Client: The site has a lysine standing on a helix, beside leucines and a glutamate. It belongs to the FdxN element excision controlling factor protein from Cyanobacteriota, and my binder is a nanobody, numbered sequentially along its chain.

Target: MDKLNLYRELIQKLLTARAKLRSKSDPVESQTIFDTTKDHYQLVHVGWKDSSTRIYGCVLHIDIKDGKIWVQHDGTEDAIADQLVSEGVPKQDIVIAYHAPHVRQYTEFAVG

Starting nanobody: QVKLEESGGGLVQAGGSLRLSCAASGSTDSISVMGWFRQAPGKEREFVADIWLKLGIPYYADSVKGRFTIYRDNYKNTVYLQMNSLKPEDTAVYYCNAISLRLGESYWGQGTQVTVSS

Modelled complex:
């Protein structure tokens, strides 16, 4: 299996696992939205926290682009980039895309 | 330098079970994923199952989902494929594969034959 297919597999498994963490204590649903053809992967929270409070938002948005994993948005306390590294993804294959391009050079992650 | 040694193949009747083993030796520290591919005569090698060693989370081809189980032994760098409800179409040479994402390297075993008779 080539590297990009392994990245697709890993991203889907990680987002699916994160979606399952929320379901028992919260009426808000966690939905995974995967486009494996164009390589867009999202985790979204959607629902009603109570009778009058709407919850809708992207929690995680990851793309595969130019042979690398682009973390476009991470609204979690446990950074998804660190989890990718812990699973063996080289830091040079990960772009922290929610940082402006000029600040990316100050980390071991890829600039683009 | 990783060496993979498969075992556990053989001849079994349809509906039977086999367990394949793949033992990794050498510089195994950086292996991210281990898994199984198979190749029937005249066909291309196809993915069967893999497991991410740290997470312990398996992934299966649709054709084997529900019948095959992949799992690892953390103690000995060994991955197992439990194959249940075997069908004649599962007949193939089964190859162990190990991938180091950090090193960009892929390692293959020599293969073990599985033959399922009707």

Consultant: That is the target's Lys13, which faces the nanobody's CDR2. All structures and binding effects here are computed estimates, untested by experiment. Each mutant is compared with the parent, meaning the best design so far.

Client: Is the Leu55Val mutant a stronger binder than the parent?

Consultant: No, it is predicted to be far weaker. Leu55, in CDR2, rests against the target's Leu14 and Glu87, and with valine there is no reliable model of the complex. The shorter side chain may fail to reach Leu14.

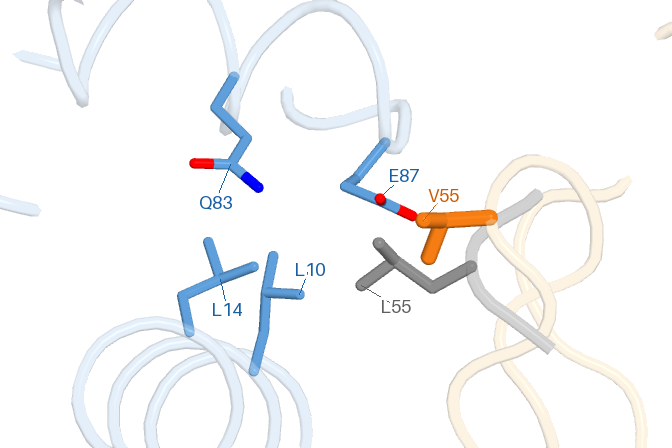
Leu55Val, with the old side chain in gray, the new in orange, and target residues Leu10, Leu14, Gln83 and Glu87 in blue. Each close-up shows one of several predicted models, with close polar atoms joined by dashes; the description keeps to bonds found in a majority of the models.

Client: Is Tyr59Ser an upgrade for binding?

Consultant: Yes, a predicted upgrade, and it becomes the parent. The CDR2 tyrosine lies against the target's Glu9 and Lys13, whereas serine hydrogen-bonds to Lys13. A small hydroxyl side chain probably suits that charged spot better than a ring. In CDR3, Arg102 also gains a backbone-to-backbone hydrogen bond with the target's Gly88.

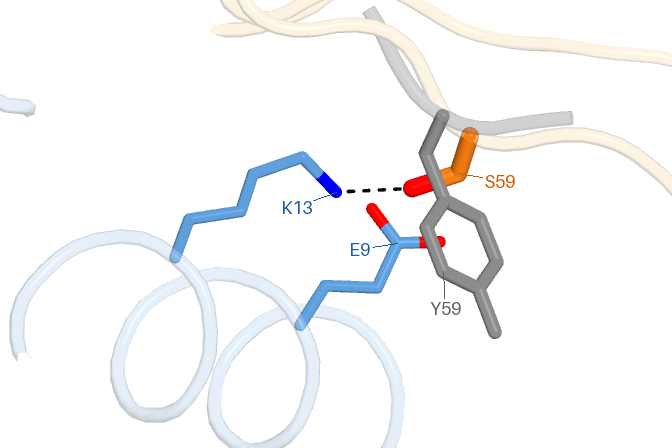
Tyr59Ser beside the target's Glu9 and Lys13.

Client: Give me a verdict on Trp52Met: tighter, looser or the same?

Consultant: Much looser, by prediction. This CDR2 tryptophan covers the target's Leu6, Leu10, Lys13 and Glu87 and hydrogen-bonds to Glu9. The mutant has no convincing bound arrangement, presumably because methionine offers neither the broad ring nor its hydrogen-bond donor.

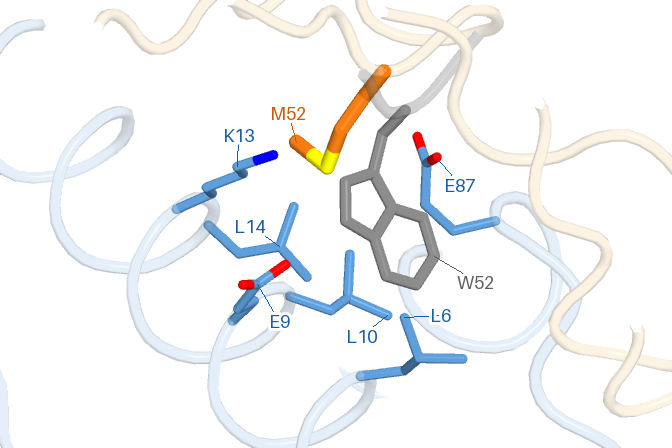
Trp52Met with the target's Leu6, Glu9, Leu10, Lys13, Leu14 and Glu87.

Client: Tell me if Leu55Asn compromises binding.

Consultant: Yes, predicted binding is severely compromised, and the nanobody's placement becomes uncertain. Asparagine is close to leucine in size, but its polar amide is probably a poor partner for the target's Leu14.

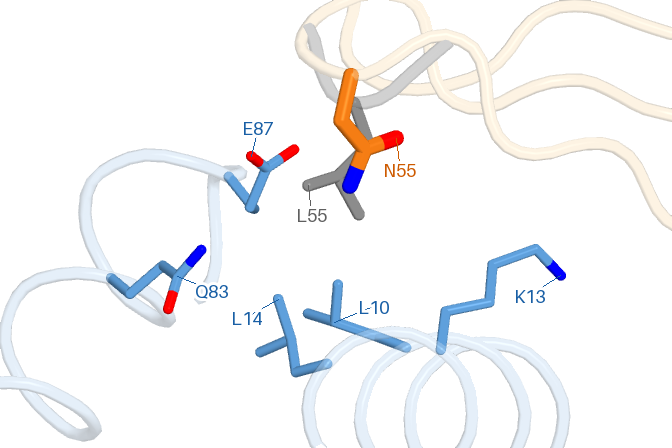
Leu55Asn laid onto the parent's pose, near the target's Leu10, Lys13, Leu14, Gln83 and Glu87.

Client: Should I expect Ser59Asn to leave binding intact, or change it?

Consultant: Expect a change for the worse. Asparagine touches and hydrogen-bonds to the target's Glu9, giving up serine's bond to Lys13. The nanobody's Trp52 also loses contact with Lys13, and Arg102 loses its bond to Gly88. Polarity alone seems insufficient here.

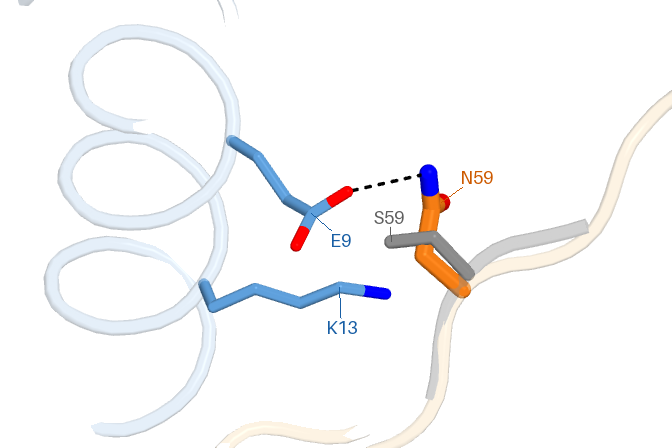
Ser59Asn beside the target's Glu9 and Lys13.

Client: Would you expect Pro58Trp to help the nanobody engage the target?

Consultant: No, it is predicted to hinder engagement badly. The CDR2 proline only grazes the target's Lys13. The mutant bonds to that lysine through its backbone, and Asp50 gains contact with the target's Met1. However, Trp52 and Ser59 lose their hold on Lys13, and Leu55 leaves Leu14. Proline's rigidity may keep these neighbors in position.

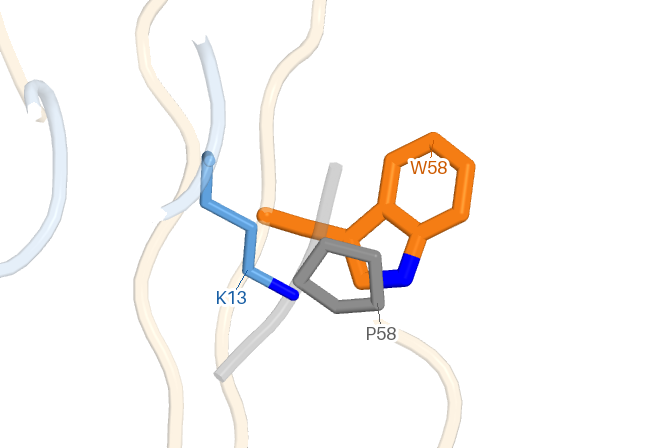
Pro58Trp beside the target's Lys13.

Client: Does Lys54Arg make a stronger binder?

Consultant: No, the two are predicted to be about equivalent, so lysine stays. Either residue at this CDR2 position hydrogen-bonds to the backbone of the target's Ser86. Arginine adds packing against Ser86 and Glu87, with no evident benefit.

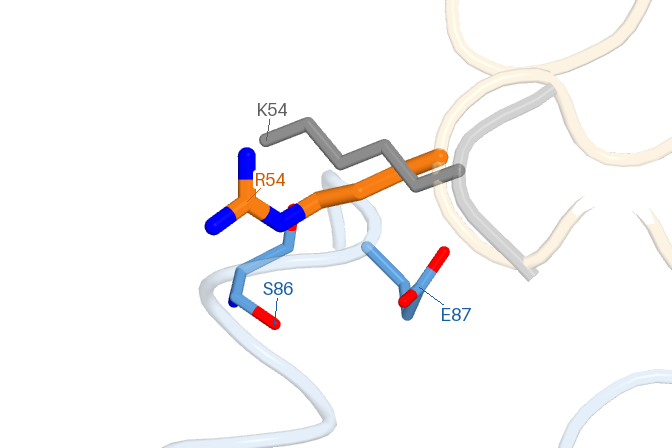
Lys54Arg with the target's Ser86 and Glu87.

Client: Is Ile99Val an upgrade over the parent?

Consultant: Yes, it is a computed upgrade and is carried forward. This CDR3 position sits against the target's Leu6 with either hydrophobic side chain, so the contacts don't explain the gain.

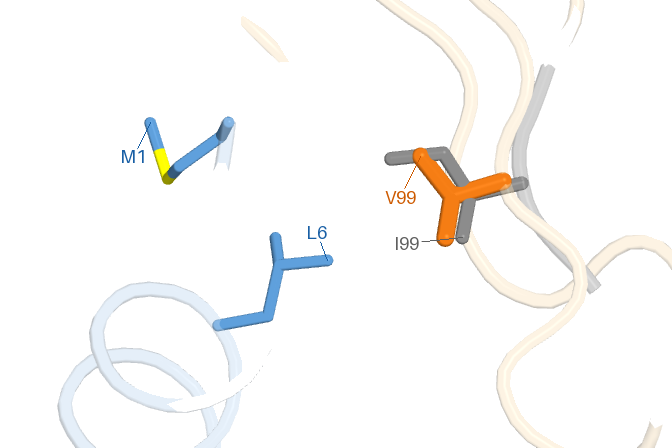
Ile99Val near the target's Met1 and Leu6.

Client: What is your verdict on Ile57Asp?

Consultant: Tighter in the prediction, making this the new parent. The CDR2 isoleucine merely leans on the target's Lys13. Aspartate keeps that contact and adds a salt bridge, so the gain plausibly comes from giving the lysine's charged tip a polar partner.

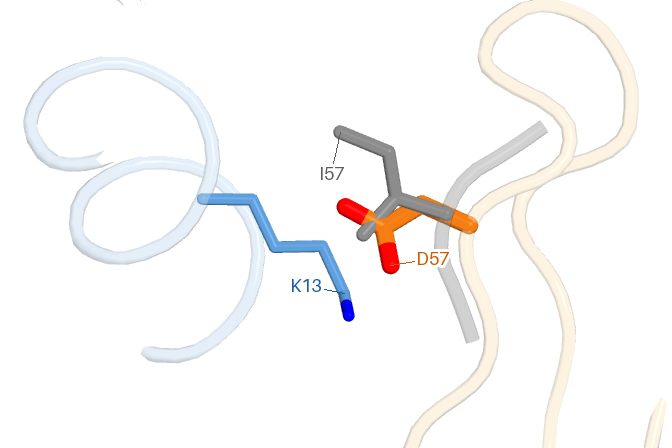
Ile57Asp beside the target's Lys13.

Client: Does Val99Phe compromise binding?

Consultant: No, predicted binding is intact, though no better, and valine stays. In this parent, valine touches the target's Met1 and Leu6, and phenylalanine reaches Lys3 as well. The nanobody's Asn97 gains a hydrogen bond to the Met1 backbone, and Leu101 meets Leu6. There is apparently room for a ring, so size alone can't account for valine's advantage over isoleucine.

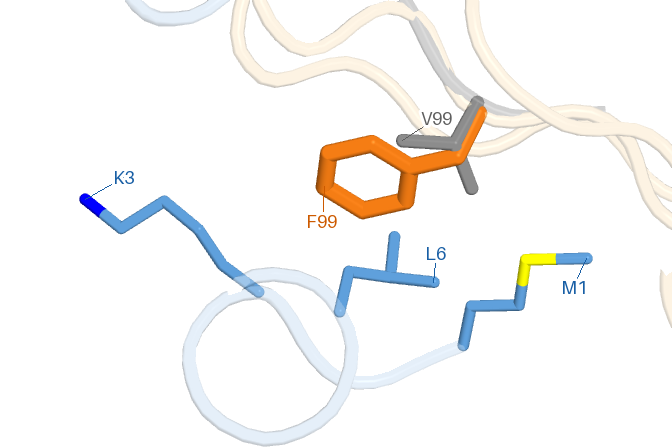
Val99Phe with the target's Met1, Lys3 and Leu6.

Client: Will Asp50Met leave binding intact, or change it?

Consultant: The prediction is a change for the worse. Asp50, in CDR2, lies close to the like charge of the target's Glu9. Methionine removes that pairing and nestles against Met1, Leu6 and Glu9, while the nanobody's Ser59 gains a hydrogen bond to Glu9. Those changes look favorable, so the contacts leave the loss unexplained.

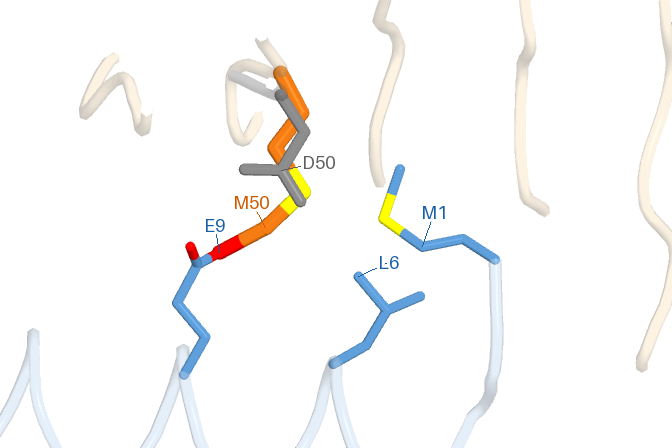
Asp50Met with the target's Met1, Leu6 and Glu9.

Client: Would Leu55Tyr help engagement?

Consultant: No, it is expected to hinder it greatly. Tyrosine keeps contact with the target's Glu87 but loses Leu14, and the nanobody's Lys54 stops packing against Glu87. New contacts from Ser59 to the target's Glu9 and from Asn97 to the Met1 backbone don't compensate. The ring probably cannot fit where leucine does.

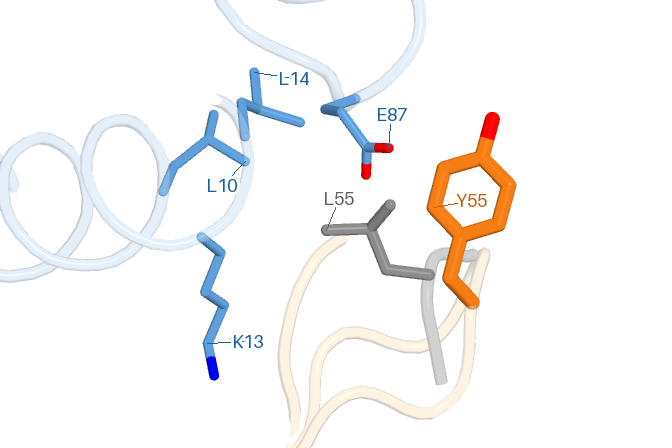
Leu55Tyr with the target's Leu10, Lys13, Leu14 and Glu87.

Client: Is the Asp57Ser mutant stronger than the parent?

Consultant: No, it is about equivalent in modeled strength, and aspartate remains. Serine still touches the target's Lys13, with a hydrogen bond in place of the salt bridge. This suggests that a polar partner matters more here than a full negative charge.

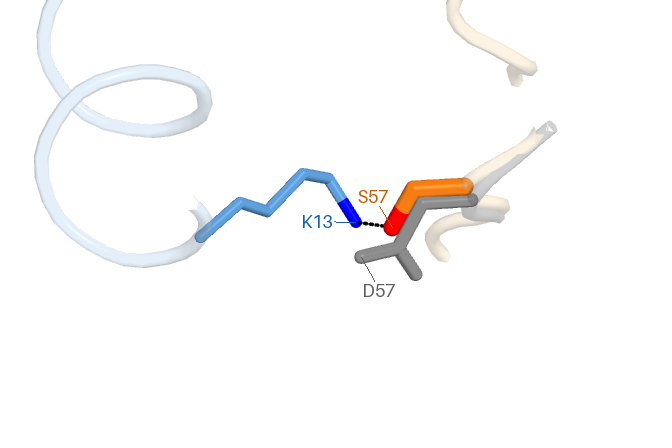
Asp57Ser beside the target's Lys13.

Client: Is Lys54Arg an upgrade now that the parent carries Val99 and Asp57?

Consultant: No, it is a predicted sideways move. Lysine here already lies against the target's Ser86 and Glu87 and bonds to the Ser86 backbone. Arginine also touches both, bonds to Ser86 and adds a salt bridge with Glu87. Competition from water may offset that bridge, and lysine is retained.

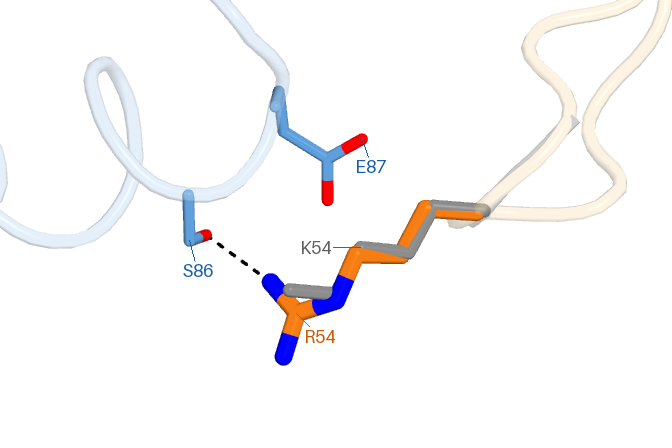
Lys54Arg in the later parent, with the target's Ser86 and Glu87.

Client: And Arg102Asn: tighter, looser or the same?

Consultant: About the same, as computed, so arginine stays. This CDR3 residue bonds backbone to backbone with the target's Gly88, and asparagine does likewise. That probably explains why the side chain matters little.

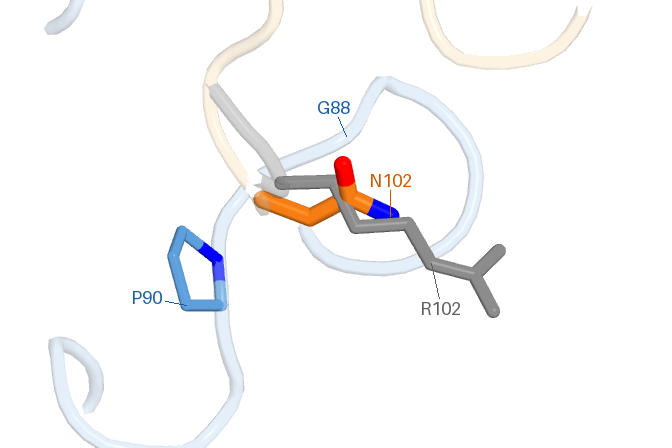
Arg102Asn near the target's Gly88 and Pro90.

Client: Tell me whether Leu55Glu compromises binding.

Consultant: Yes, heavily, according to the prediction. Glutamate loses leucine's contact with the target's Leu14 and puts a negative charge against Glu87, where repulsion is likely. The nanobody's Ser59 gains contact with Glu9, but Arg102 loses its bond to Gly88. As with the other replacements here, the loss of leucine's hydrophobic fit seems to be the underlying problem.

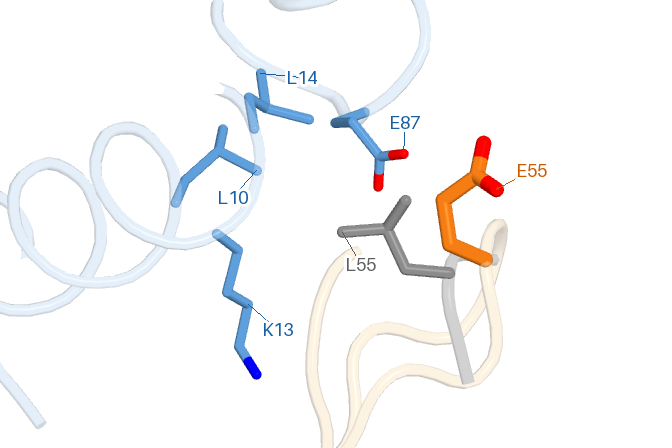
Leu55Glu with the target's Leu10, Lys13, Leu14 and Glu87.

Client: Which design comes out best overall?

Consultant: The one carrying Ile57Asp, Tyr59Ser and Ile99Val. It is predicted to bind far better than the starting nanobody, with a confidently modeled interface.

Final nanobody: QVKLEESGGGLVQAGGSLRLSCAASGSTDSISVMGWFRQAPGKEREFVADIWLKLGDPSYADSVKGRFTIYRDNYKNTVYLQMNSLKPEDTAVYYCNAVSLRLGESYWGQGTQVTVSS

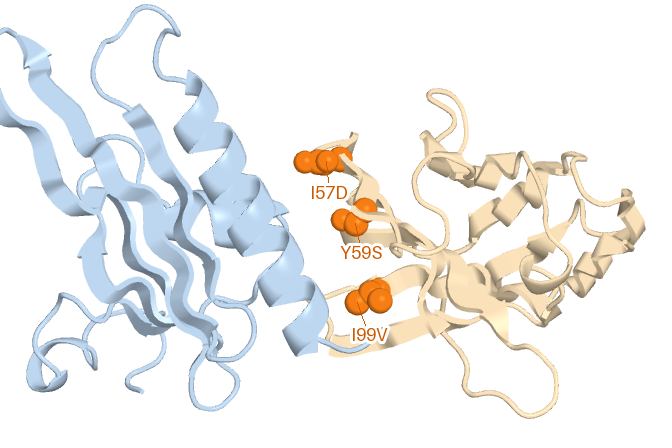
The whole final complex, with the target in pale blue, the nanobody in pale orange, and the side chains of Asp57, Ser59 and Val99 as orange spheres.

Client: So what does this target want from a binder?

Consultant: The predictions favor a well-fitted hydrophobic center in CDR2. Trp52 covers the target's Leu6 and Leu10 while bonding to Glu9, and Leu55 meets Leu14 and Glu87. Around the target's Lys13, they favor small polar side chains: aspartate or serine at 57 and serine at 59, with Pro58 kept between them.

In CDR3, valine or phenylalanine at 99 suits the target's Met1 and Leu6, and Leu101 lies against Tyr7 and Gly88. Position 102 accepts arginine or asparagine, and CDR2 position 54 accepts lysine or arginine. The nanobody's Val33 also touches Leu6, and framework residues Phe37 and Phe47 touch Met1, though no mutant tests these.

The predictions argue against shorter, polar, acidic or aromatic substitutes for Leu55, and against methionine at 52, tryptophan at 58 or asparagine at 59. They also disfavor methionine at 50, even though it removes a like-charge pairing. Extra contacts alone are no guarantee of better predicted binding.